# Nanobody substitutions against a Legionella CxxH/CxxC protein

The target is a CxxH/CxxC protein from Legionella.

Target sequence, possibly a single domain: MGLYDSLLVHCKCGNEIELQSEAGNCAMYLYNIEECPLEILIDLEKEEHYCDRCNKGFFIKVQHSAHLLWN

Starting nanobody, numbered sequentially along the chain: EVQLQASGGGLVQAGGSLRLSCAASGSDSSIASMAWYRQSPGKERELVAKSEYGYTYYADSVKGRFTISNDAAKNTVDLQMNSLKPEDTAVYYCNAGVLTYHTRVYIEERVWGQGTQVTVSS

The two are predicted to dock like this:
Amino acid sequence: MGLYDSLLVHCKCGNEIELQSEAGNCAMYLYNIEECPLEILIDLEKEEHYCDRCNKGFFIKVQHSAHLLWN
Amino acid sequence: EVQLQASGGGLVQAGGSLRLSCAASGSDSSIASMAWYRQSPGKERELVAKSEYGYTYYADSVKGRFTISNDAAKNTVDLQMNSLKPEDTAVYYCNAGVLTYHTRVYIEERVWGQGTQVTVSS
Repeated sequence: MGLYDSLLVHCKCGNEIELQSEAGNCAMYLYNIEECPLEILIDLEKEEHYCDRCNKGFFIKVQHSAHLLWN
Repeated sequence: EVQLQASGGGLVQAGGSLRLSCAASGSDSSIASMAWYRQSPGKERELVAKSEYGYTYYADSVKGRFTISNDAAKNTVDLQMNSLKPEDTAVYYCNAGVLTYHTRVYIEERVWGQGTQVTVSS
């Protein structure tokens, strides 16, 4: 079985960055942001990442919203 | 794209003052924070001062002596450094947290300026 899954992010310099996470099914899946399971996105929030071409550092933060639910 | 330009370094005697400036260009992005870091030879880069959403943070070693501020006339974020000590000698870097929004996430990119040397002689 695979060791991780990956989120692919595009740097402004044009490089495609692969961010690896063990928080998902670990089946060597490649995801874009829209398709990525939430648990992988939350796992990747924990640390700064960087582009291996231009060396820019960045964080990924999950956008949260709250809604009122009436009974 | 945000680009940062730091300036204002130099040689100063202990007890003196310097004002560093960090100019940001490429204004179509959201800037979440501005910060000053410094690095002495053989040491890790350390946070000196940060301004984020109206809150400020200072390292204990500079608190009361350094002040971070915006200069709207120059469109800069400045670091006023007073009562300088030889241990303040370092290369100073400015840094910005720049936000890019997507449907499910936002990306905070760390953008660094070139360093400016500050040397404090006794």

All structures and effects on binding here are computed estimates from a structure prediction model, not measurements.

## R104Y + E109G

For the binder in complex with the target, R104Y + E109G is predicted to reduce affinity. The variant removes two opposite charges from CDR3, putting in an aromatic ring and a flexible glycine. Neither it nor the starting design has a reliably modelled position on the target, so contacts cannot explain the result.

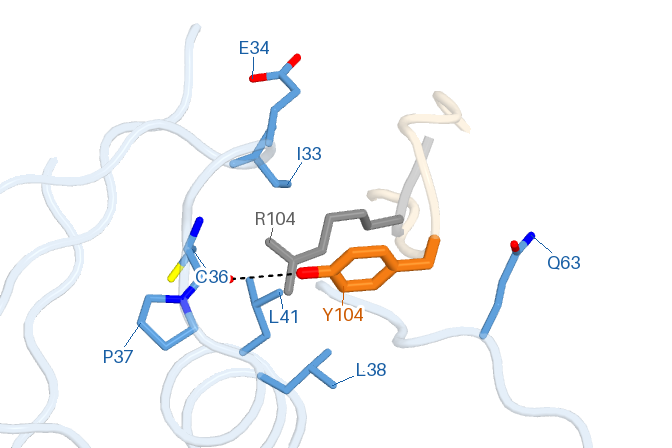
Binder R104Y near target I33, E34, C36 and Q63, with the old side chain gray, the new one orange and target residues blue. Throughout, dashed lines are the polar contacts of just the one model drawn; the text goes by what most predictions agree on, which may be fewer bonds.

## R104F + E108S

Bottom line on R104F + E108S: poorer predicted binding than the starting design. In CDR3, phenylalanine replaces a hydrogen-bonding arginine, and a small serine replaces an acidic glutamate. The placement remains uncertain, and the effects of the two substitutions cannot be separated.

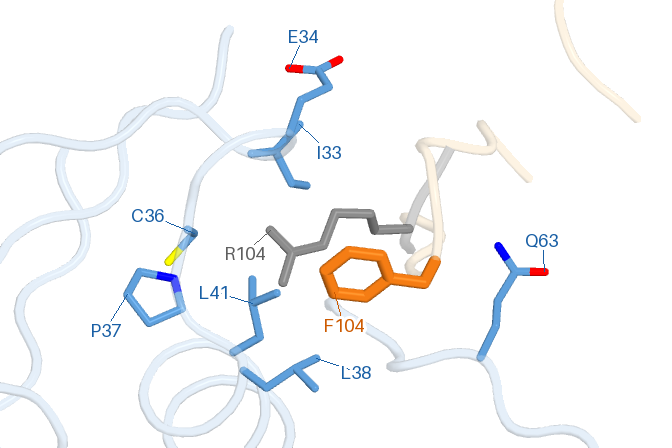
Binder R104F near target I33, E34, C36 and L41.

## V105Y + I107L

Per the model, V105Y + I107L probably impairs recognition of the target relative to the start. Both CDR3 residues lose their beta branching, a shape that generally favors an extended backbone. That could matter, but there is no dependable complex in which to check it.

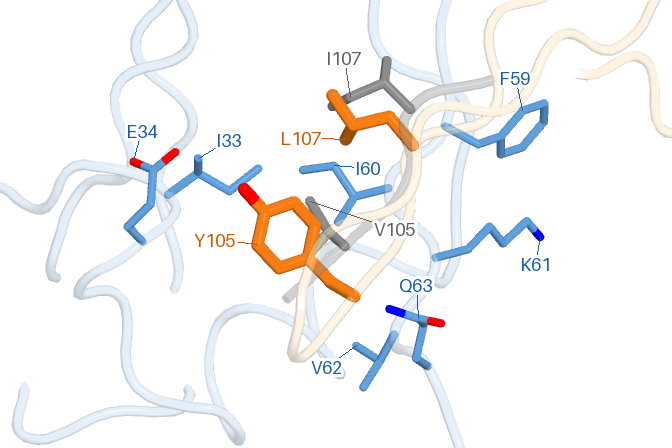
Binder V105Y + I107L near target I33, E34 and F59 through Q63.

## R104S + Y106Q

With R104S + Y106Q in place, the modelled binder appears to underperform the starting design. Two large CDR3 side chains give way to smaller, neutral, polar ones. The binding mode is still unresolved, so no particular contact accounts for the decline.

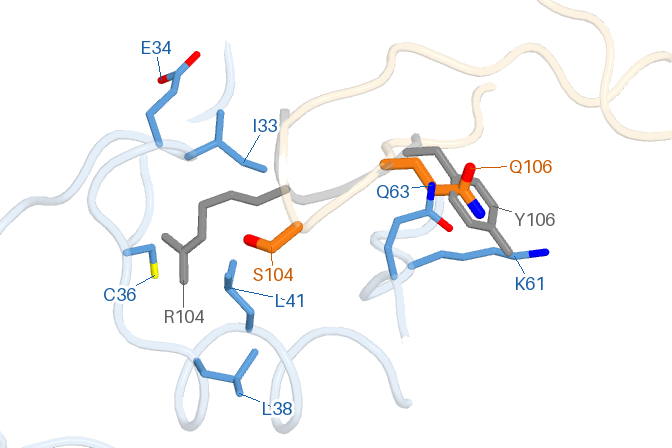
Binder R104S + Y106Q near target I33, E34, K61 and Q63.

## S29W + Y106Q

The S29W + Y106Q variant is predicted to lower affinity relative to the start. It adds a bulky ring to CDR1 and takes one from CDR3, without yielding a credible pose. Y106Q has now appeared in two unfavorable pairs, though never by itself.

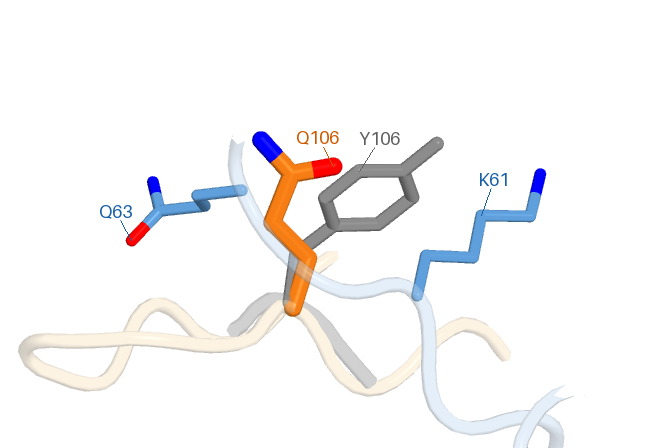
Binder Y106Q near target K61 and Q63.

## T100Q + V105E

The prediction for T100Q + V105E is poorer binding. Both CDR3 side chains lengthen, and a hydrophobic position becomes charged. The model again fails to settle on a placement, leaving the cause unknown and the starting design still the best so far.

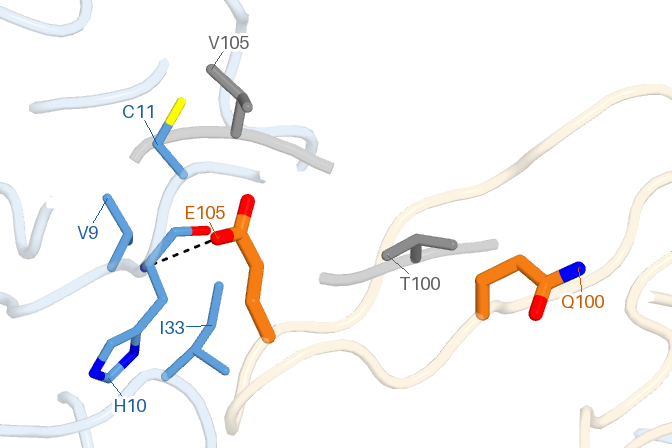
Binder T100Q + V105E near target V9, H10, C11 and I33, with the old binder overlaid on the new pose.

## E109D + R110Q

Per the model, E109D + R110Q probably enhances recognition of the target. A defined complex now emerges. At the end of CDR3, binder D109 forms a salt bridge with target K12 and rests against target K56. Binder Q110 makes a backbone-to-backbone hydrogen bond with target G57 and lies against G57 and F59.

Keeping an acid while removing a positive charge plausibly suits a patch with two lysines, although neither substitution is tested alone. Both carry forward in the new best design so far.

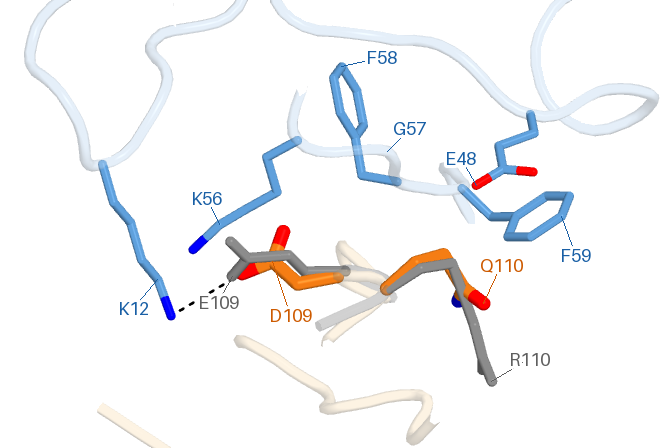
Binder E109D + R110Q near target K12, K56, G57 and F59.

## I107N + E108M

With I107N + E108M in place, the binder is predicted to fall far short of the best design so far. Before the change, CDR3 residue I107 sits against target F58 and I60, while binder E108 pairs its backbone with target F59. Afterward, the complex can no longer be modelled with confidence. A polar asparagine probably suits those hydrophobic neighbors poorly, but losing the glutamate may also contribute.

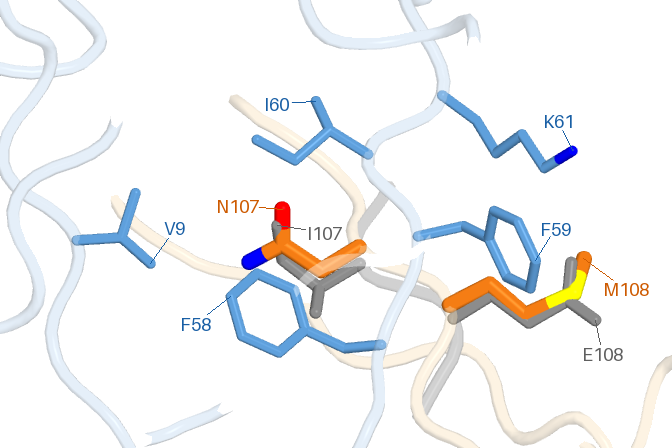
Binder I107N + E108M near target F58 through K61, with the variant overlaid on the earlier design's pose.

## H102R + D109I

The H102R + D109I variant is predicted to reduce affinity sharply, and its placement becomes uncertain. In the best design so far, CDR3 residue H102 touches target I33 and hydrogen-bonds through its backbone to target Q63, while binder D109 pairs with target K12. Isoleucine cannot make that salt bridge, and arginine brings a charge toward a hydrophobic contact. Either could be responsible.

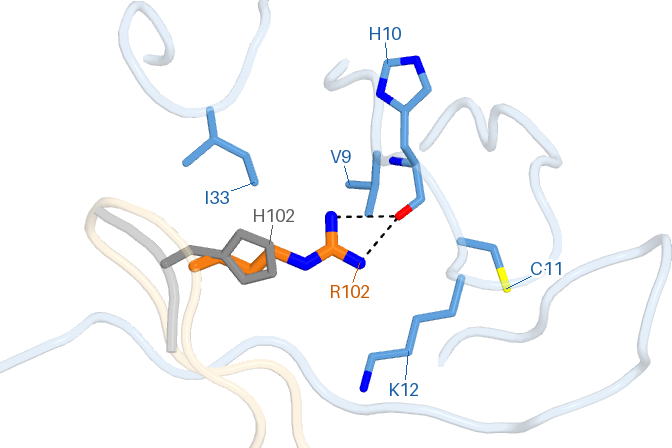
Binder H102R near target I33 and V9 through K12.

## I107R

Bottom line on I107R: much poorer predicted binding. The isoleucine's contacts with target F58 and I60 give way to an unresolved complex. As a single substitution, this shows that CDR3 position 107 is sensitive in its own right. The likely reason is that a long, charged side chain fits badly against this nonpolar part of the target strand.

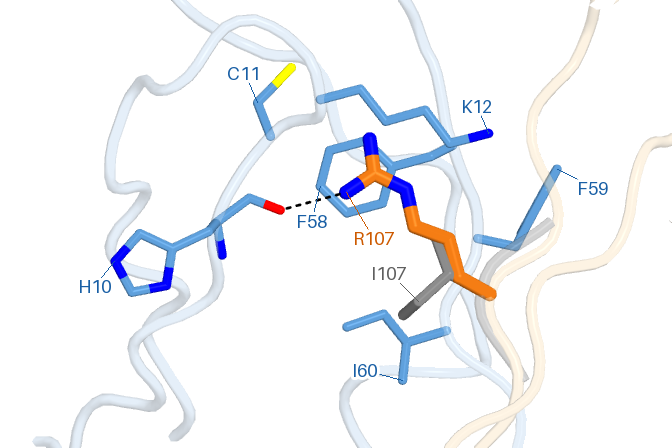
Binder I107R near target K12, F58, F59 and I60.

## V105H + I107L

Per the model, V105H + I107L probably impairs recognition severely, leaving no trustworthy pose. In the best design so far, CDR3 residue V105 nestles among target I33, L41, I60 and K61, and its backbone bonds to target Q63. Histidine is larger and more polar, so it may not fit this mostly hydrophobic site. Leucine keeps binder position 107 nonpolar but changes its shape against target F58 and I60, and cannot be assumed harmless.

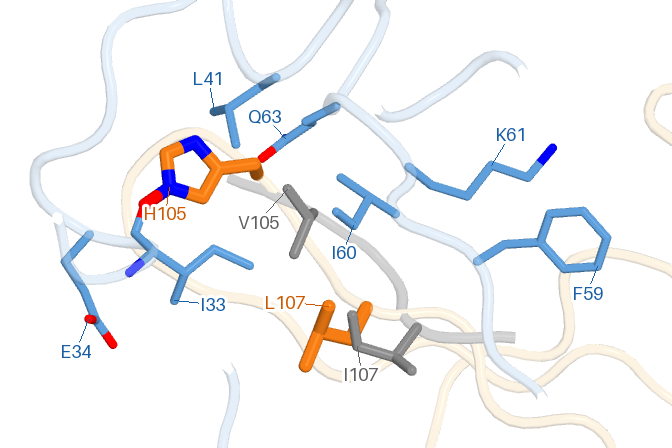
Binder V105H + I107L near target I33, L41, I60 and K61.

## H102Y

With H102Y in place, the binder is predicted to outbind the best design so far. The tyrosine keeps the histidine's contact with target I33 and its backbone hydrogen bond to target Q63, and also reaches target E34.

Other CDR3 residues gain contacts too. The backbone of binder T103 bonds to target E34, binder V105 meets target V62, and binder I107 meets target I33. A more hydrophobic residue at 102 may seat the loop better against the target's helix. H102Y carries forward.

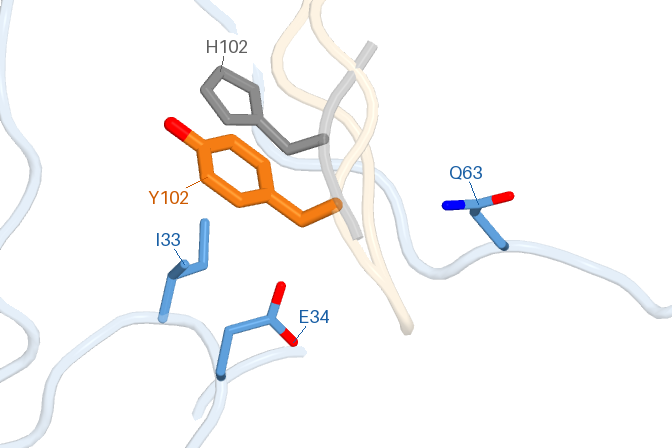
Binder H102Y near target I33, E34 and Q63.

## Y53V + R104Y

The Y53V + R104Y variant is predicted to lower affinity greatly, and the defined pose is lost. Binder Y53, in CDR2, has no consistent target contact beforehand. In contrast, the side chain of CDR3 residue R104 hydrogen-bonds to the backbone of target I33, E34 and C36, while its own backbone pairs with target Q63.

Arginine can donate hydrogen bonds to several carbonyls at once, which tyrosine cannot. That makes R104Y the likelier cause and fits the earlier declines with tyrosine, phenylalanine and serine here, though each came with a second substitution.

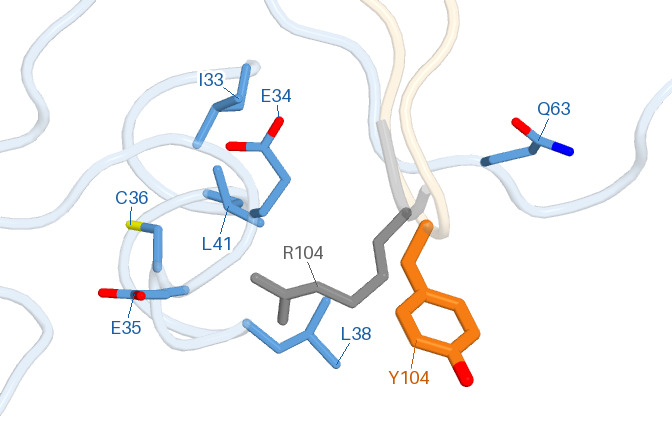
Binder R104Y near target I33, E34, C36 and Q63.

## S29D + Y102I

The prediction for S29D + Y102I is improved binding. Position 29, in CDR1, makes no persistent target contact as either residue. Binder I102 keeps the contact with target I33 but gives up the tyrosine's contact with target E34 and its backbone bond to target Q63.

Nearby, binder T103 trades its hydrogen bonds to target E34 for simple packing. Target K61 loses contact with binder V105 and gains it with binder E108. These exchanges do not clearly explain the gain or assign it to either substitution, but they suggest that position 102 needs no ring. Both substitutions carry forward.

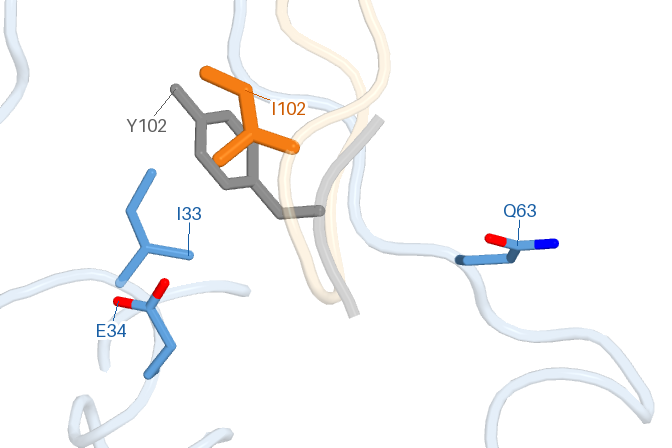
Binder Y102I near target I33, E34 and Q63.

## E108L

Per the model, E108L probably impairs recognition of the target severely. CDR3 residue E108 pairs its backbone with target F59, lies against target K61 and forms a salt bridge with that lysine. Leucine keeps the backbone bond and touches both residues, but loses the salt bridge. Binder Q110 also loses its backbone bond to target G57 and its contacts with G57 and F59.

The charge pair therefore seems to help hold the end of CDR3 along the target strand, and extra hydrophobic contact does not compensate. The earlier serine and methionine variants also lack this charge.

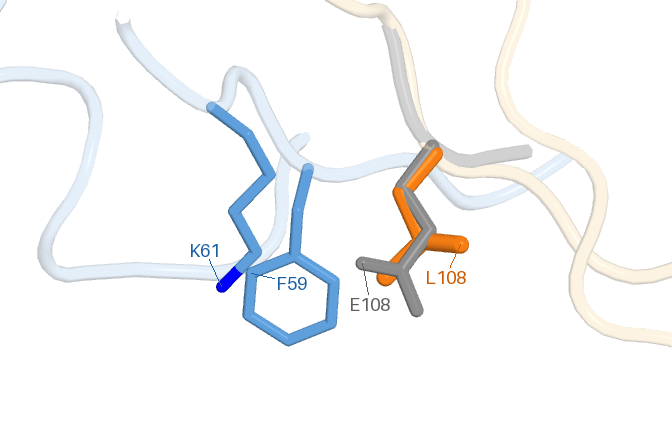
Binder E108L near target F59 and K61.

## D28T + Y57T

With D28T + Y57T in place, the modelled binder appears to outbind the best design so far. In CDR1, D28 has no regular target contact, and T28 only grazes target W70. Binder position 57, in CDR2, makes no lasting contact before or after.

The clearer gains are elsewhere. Binder I31 forms a backbone-to-backbone hydrogen bond with target L69, and binder I31 and M34 both pack against that leucine. Removing a charge from CDR1 may help it accept the target's hydrophobic tail, but Y57T could also contribute indirectly. Both substitutions are kept.

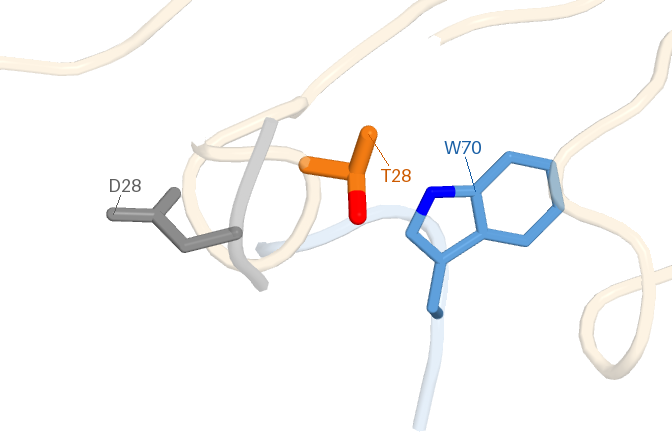
Binder D28T near target W70, with the old binder overlaid on the new pose.

## Final design

The best design overall carries D28T + S29D + Y57T + H102I + E109D + R110Q. It is predicted to bind far better than the start, with moderate confidence in the modelled interface.

Final sequence: EVQLQASGGGLVQAGGSLRLSCAASGSTDSIASMAWYRQSPGKERELVAKSEYGYTTYADSVKGRFTISNDAAKNTVDLQMNSLKPEDTAVYYCNAGVLTYITRVYIEDQVWGQGTQVTVSS

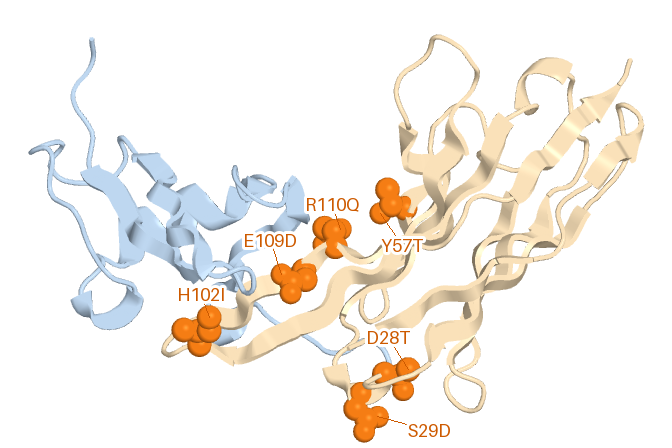
The final complex, with the target pale blue, the binder pale orange and side chains that differ from the start as orange spheres.

## What this target wants from a binder

The predictions favor an extended CDR3 running along the target's strand, with backbone pairing from binder R104, Y106, E108 and Q110 to target Q63, K61, F59 and G57, respectively.

Compact hydrophobic side chains suit the binder positions facing the target's nonpolar patch: V105 against target I33, L41 and I60, and I107 against target F58. Binder position 102, beside target I33, accepts tyrosine or isoleucine. Arginine appears suited to binder position 104, where it bonds to the backbone of target I33, E34 and C36.

Acids are favored at binder positions 108 and 109, opposite target K61 and K12, together with neutral glutamine at 110. A second, less tested contact area holds the target's tail, with binder I31 and M34 against target L69, binder M34, A72 and N75 against target W70, and binder Y53 against target H67 and N71.

The clearest changes to avoid, each predicted to be costly alone, are arginine at binder position 107 and leucine in place of the acid at 108. Paired substitutions also argue against replacing binder R104 or Y106, putting larger or polar residues at 105, and removing the acid at 109.